# Mutations in a minibinder against a BrnT family toxin

The target is a BrnT family toxin: MEFDWNNLPFNLDGSLTRQEIEESFEDPFAVKLLPDTPRFAVQARFFNLGMSAGGVGIFSVYRTNGKLIRIIFARTMEAEERFFYQRKLEQTLAH

The starting minibinder is: SMRERLMALTLNLQDQVGVTLFTLRANRQILRFKAARYKKEGRFKEAAETEGKVATYSEVLEEGKKVFRGLMAIKKAIE

However plausible they look, the structures and binding effects described here are computed predictions, not measurements.

## L11W

The starting design is our first baseline. It has no reliable placement on the target, so the contacts of binder L11, in helix 1, are unknown. Is L11W predicted to be an improvement or a regression in binding?

A regression. The mutant cannot be placed reliably either, so no contact explains the effect of the bulkier side chain.

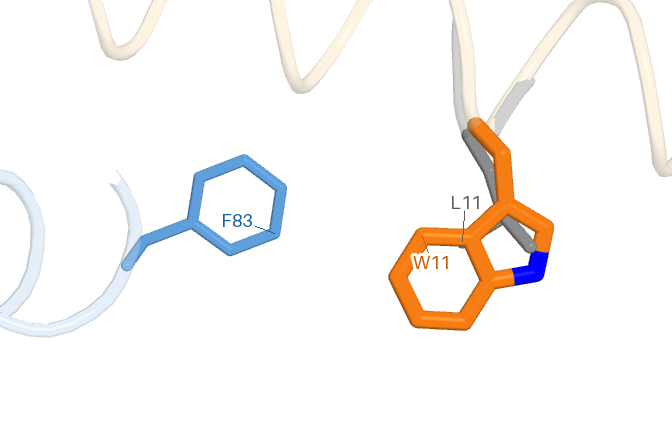
L11W near target F83, with the old binder overlaid on the new pose, the old side chain gray, the new one orange and target residues blue. The close-ups each come from a single predicted structure, whose polar contacts are dashed; a bond that most other predictions lack is treated as absent in the text.

## D15N

Binder D15, in helix 1, also has no known partners. What happens to predicted binding when D15N swaps its negative charge for a neutral amide?

Binding probably deteriorates. The pose remains uncertain, leaving the cause open, and D15 stays.

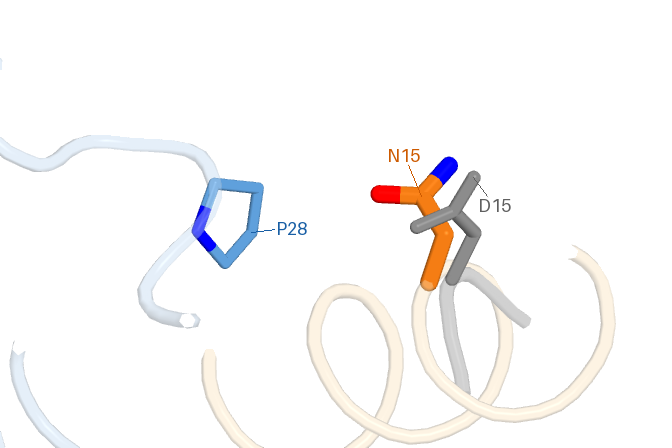
D15N near target P28, with the old binder overlaid on the new pose.

## F22R

F22R replaces an aromatic ring on binder helix 1, its contacts unknown, with a long, positively charged side chain. Does this enhance modelled binding?

No, it reduces it. With no dependable pose to explain why, we return to F22.

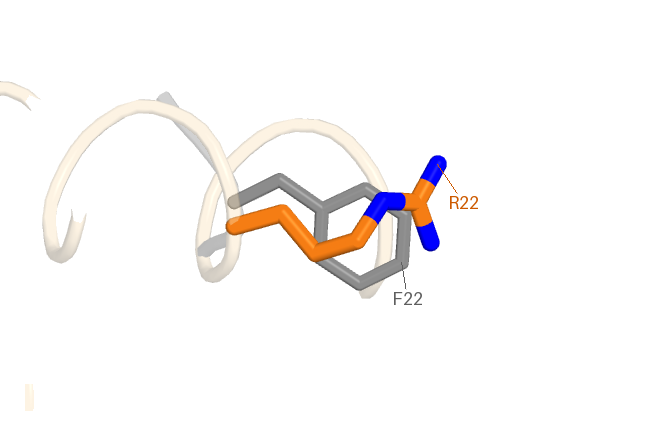
F22R, with the old binder overlaid on the new pose and no target residue near enough to draw.

## A26S

A26S adds a hydroxyl to binder A26, a helix 1 residue with no established contacts. Would this mutant be expected to bind less well than the baseline?

Yes, less well. Serine favors helices less than alanine does, which may contribute, but the interface is still unresolved.

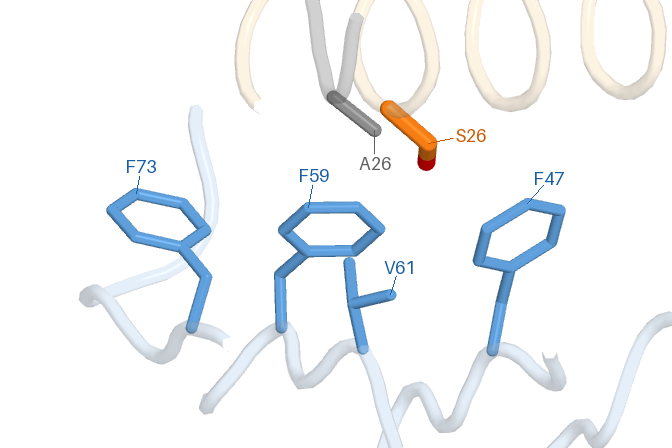
A26S beside target F47, F59, V61 and F73.

## L11Y

Back at binder L11, whose partners remain unknown, L11Y introduces a phenol ring. Is it expected to raise or lower affinity?

To lower it, again without a trustworthy pose. Both aromatic replacements trail leucine, hinting that large rings suit this position poorly.

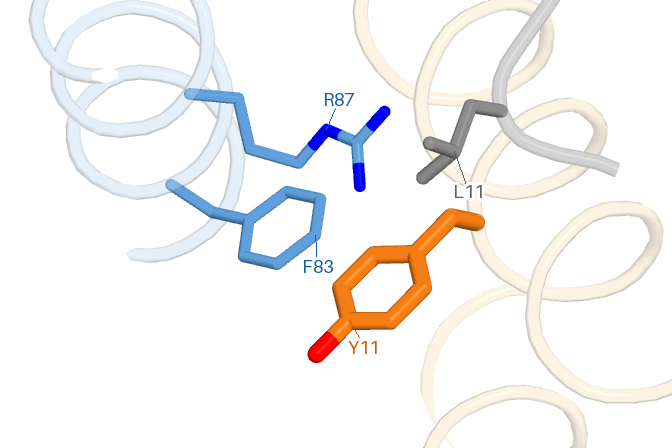
L11Y beside target F83 and R87.

## R25Y

R25Y trades a positive charge on binder helix 1, with no contacts yet assigned, for a neutral ring. Compared with the baseline, has predicted binding improved?

No, it has declined, and the uncertain placement offers no explanation. The starting design is still the baseline.

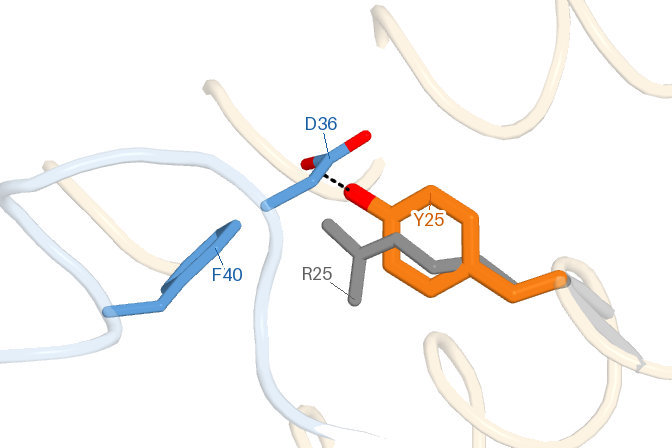
R25Y near target D36 and F40, with the old binder overlaid on the new pose.

## F22M

F22M exchanges the rigid ring of binder F22, its contacts undefined, for a flexible nonpolar chain. Is the prediction an improvement or a regression?

A large improvement. The binder now adopts a well-defined pose, with M22 nestled among target L33, F47, L49 and F59 on the strands and E81 and F84 on a helix. Methionine probably bends to fit this mostly hydrophobic pocket, where phenylalanine may be too bulky and arginine too polar. This mutant becomes the baseline.

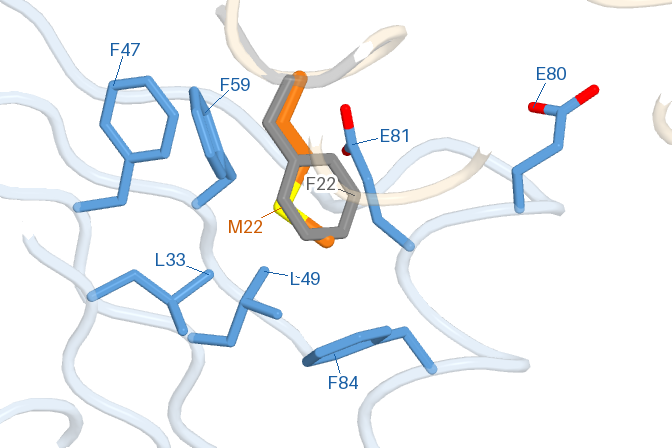
F22M among target L33, F47, L49, F59, E80, E81 and F84.

## K75V

Binder K75, in helix 2, rests against F83 on a target helix. What happens to computed binding with the shorter, branched side chain of K75V?

It deteriorates sharply. V75 makes no lasting contact, and binder D15 stops packing against target R87, although binder K65 now meets target E80. Valine apparently lacks the reach of lysine's hydrocarbon stem, so K75 stays.

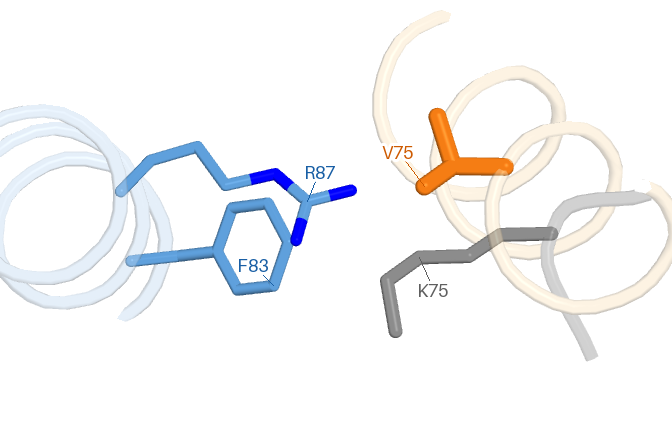
K75V with target F83 and R87.

## T23Q

Binder T23, in helix 1, touches target F47. Does the longer polar side chain of T23Q enhance predicted binding?

No, binding is essentially unaltered. Q23 touches the same ring, suggesting some tolerance at the pocket's edge. The baseline keeps T23.

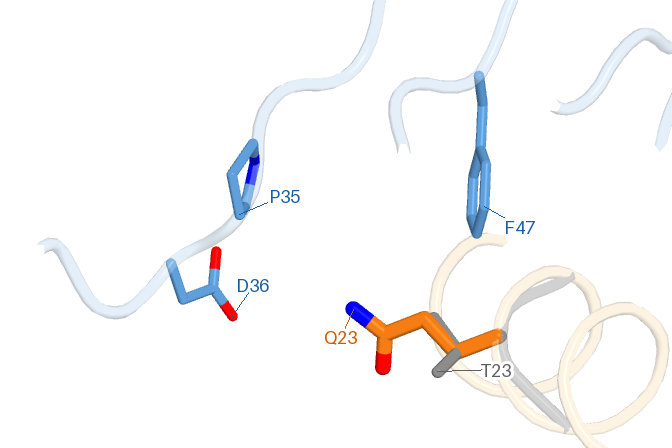
T23Q with target P35, D36 and F47.

## A26T

In the baseline, binder A26 lies against F47 and F73 on the target's strands. Would the A26T mutant be expected to bind less well?

No, it should bind better. T26 keeps both contacts and adds target V61, while binder T23 loses touch with target F47. Threonine's extra methyl group may fill a hydrophobic gap that serine cannot, though A26S is tested on a different baseline. A26T is carried forward alongside F22M.

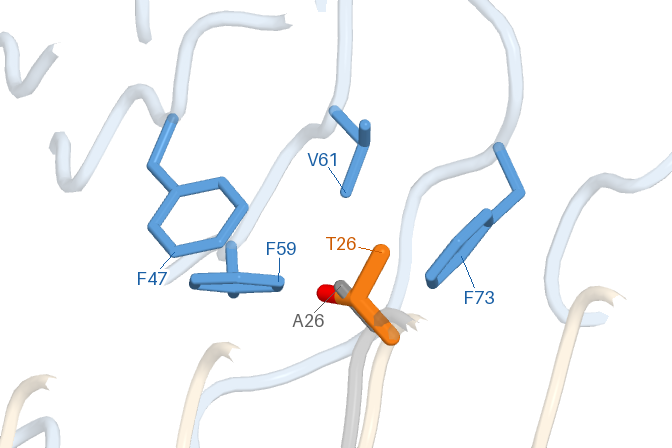
A26T beside target F47, F59, V61 and F73.

## D15Q

Binder D15 lies against target F84 and R87 and forms salt bridges with R87 and K88 on that same helix. Is D15Q expected to be affinity-enhancing or affinity-reducing?

Strongly reducing. Q15 retains only the contact with target F84. The likely cost is the lost pairing of opposite charges, which also fits the decline with neutral D15N. D15 stays.

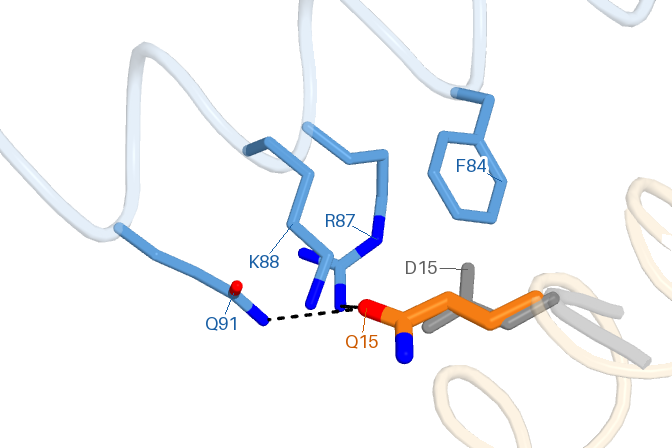
D15Q with target F84, R87, K88 and Q91.

## R25H

Binder R25 touches target loop residue E78 and forms salt bridges with target E80 and E81, but sits near the target's like-charged R75. Does R25H, shorter and mostly neutral, improve on the baseline's predicted binding?

No, binding declines steeply. H25 hydrogen-bonds to target R75, but its predecessor's salt bridges vanish, and binder V19 and M22 lose target F84 and E81, respectively. New contacts from binder Q14, I30 and K65 to target R87, R45 and E78, in that order, apparently cannot compensate. R25 stays.

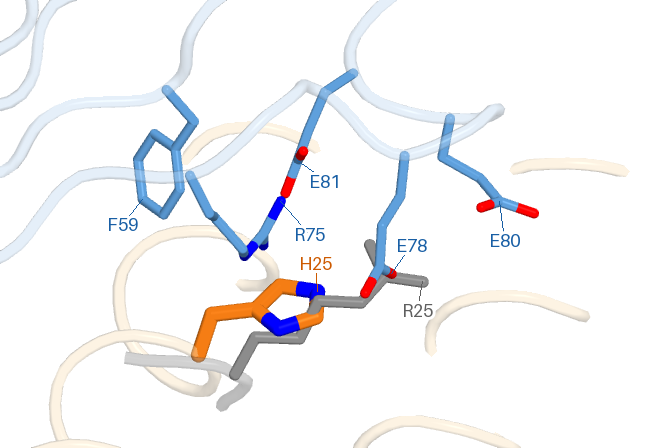
R25H with target F59, R75, E78, E80 and E81.

## M22K

Binder M22 occupies the pocket formed by target L33, F47, L49, F59, E81 and F84. Is M22K, similarly flexible but positively charged, a predicted improvement or regression?

A severe regression. The binder no longer has a reliable pose, probably because burying a charge among nonpolar side chains is costly, even with target E81 nearby.

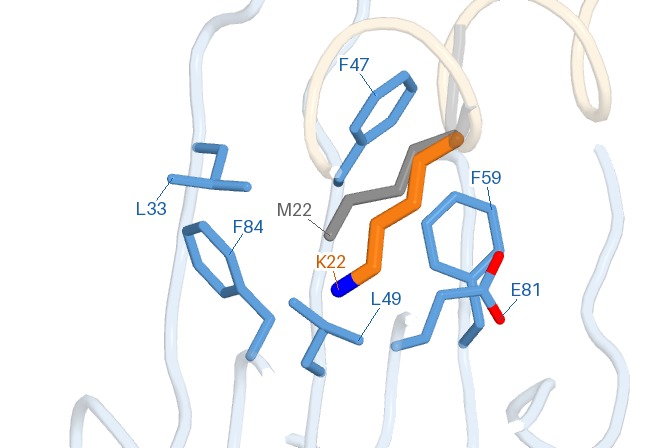
M22K overlaid on the baseline's pose, with target L33, F47, L49, F59, E81 and F84.

## Q29D

Binder Q29, in helix 1, leans on target F73. What happens to modelled binding when Q29D puts a short acid here?

Binding probably weakens. Yet D29 keeps target F73 and gains a salt bridge to target R75, while binder I30 picks up target F10 and F73. These contacts do not explain the decline; aspartate's low helix propensity might. Q29 stays.

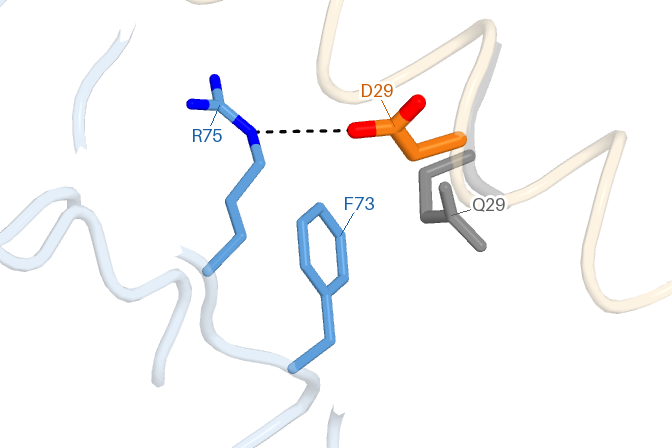
Q29D with target F73 and R75.

## F68Y

Binder F68, in helix 2, sits against target E80 and F83. Does adding a hydroxyl through F68Y enhance computed binding?

No, it stays about level. Y68 keeps both partners, and binder I30 gains a contact with target R45. The shared ring probably does the work, and the baseline retains F68.

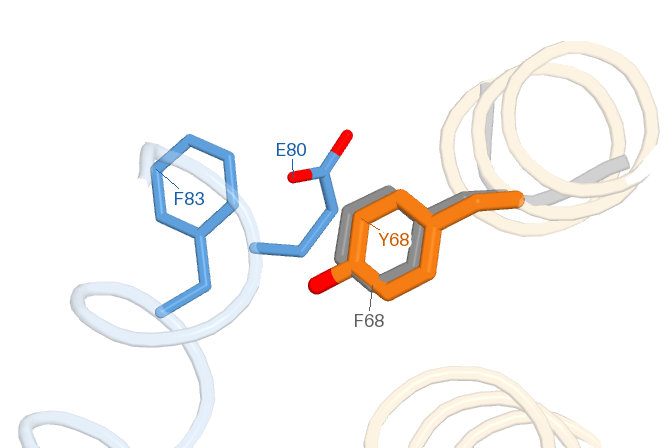
F68Y with target E80 and F83.

## R25T

R25T puts a small polar residue where binder R25 pairs with target E80 and E81. Would this mutant be predicted to bind less well than the baseline?

Yes, far less well. T25 touches target F59 and hydrogen-bonds to target R75, but cannot replace the salt bridges. Binder D15 and V19 lose their packing against target F84, and binder M22 loses target E81, although binder Q14, K65 and F68 gain contacts. With tyrosine and histidine also falling short, this position seems to need arginine's length and charge.

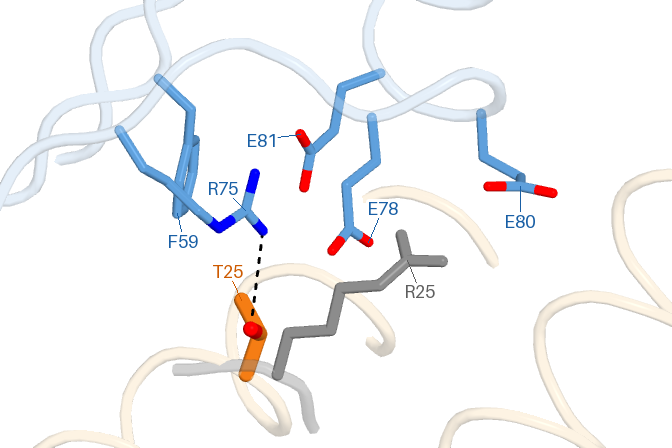
R25T with target F59, R75, E78, E80 and E81.

## M22D

Binder M22 lies among the target's leucines and phenylalanines, next to target E81. Is M22D, a short carboxylate, expected to raise or lower affinity?

To lower it greatly, and the pose becomes uncertain. Aspartate would likely underfill the pocket and bury a charge beside another acid. As with arginine and lysine, charge appears unwelcome here.

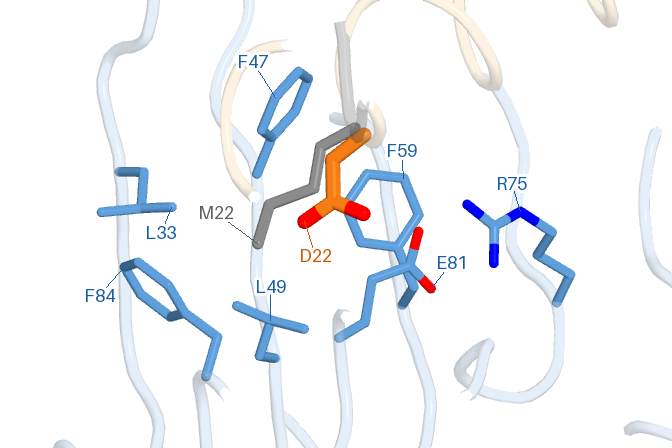
M22D overlaid on the baseline's pose, with target L33, F47, L49, F59, R75, E81 and F84.

## F22M with A26T

The best design overall carries F22M and A26T, and is predicted to bind far better than the start: SMRERLMALTLNLQDQVGVTLMTLRTNRQILRFKAARYKKEGRFKEAAETEGKVATYSEVLEEGKKVFRGLMAIKKAIE

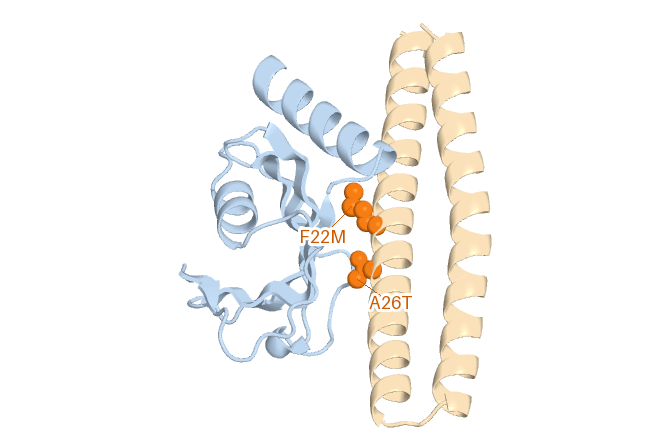
The whole final complex, with the target pale blue, the binder pale orange and binder M22 and T26 as orange spheres.

What does this target want from a binder? The predictions favor a hydrophobic center on binder helix 1: flexible methionine at 22 for the pocket around target F47 and F59, and threonine at 26 to reach target V61. They favor complementary charges on either side, with aspartate at 15 facing target R87 and K88, and arginine at 25 facing target E80 and E81.

Around this center, binder L11 rests on target R87, and binder Q29 and F33 cover target F73. From helix 2, binder F68, M72 and K75 gather on target F83, where a long side chain at 75 appears important. Binder position 68 accepts phenylalanine or tyrosine, and 23 accepts threonine or glutamine.

The predictions disfavor charge or a rigid ring at 22, neutral replacements at 15 or 25, valine at 75 and aspartate at 29, despite its added salt bridge. On the weaker evidence of uncertain poses, they also argue against large aromatics at 11 and serine at 26.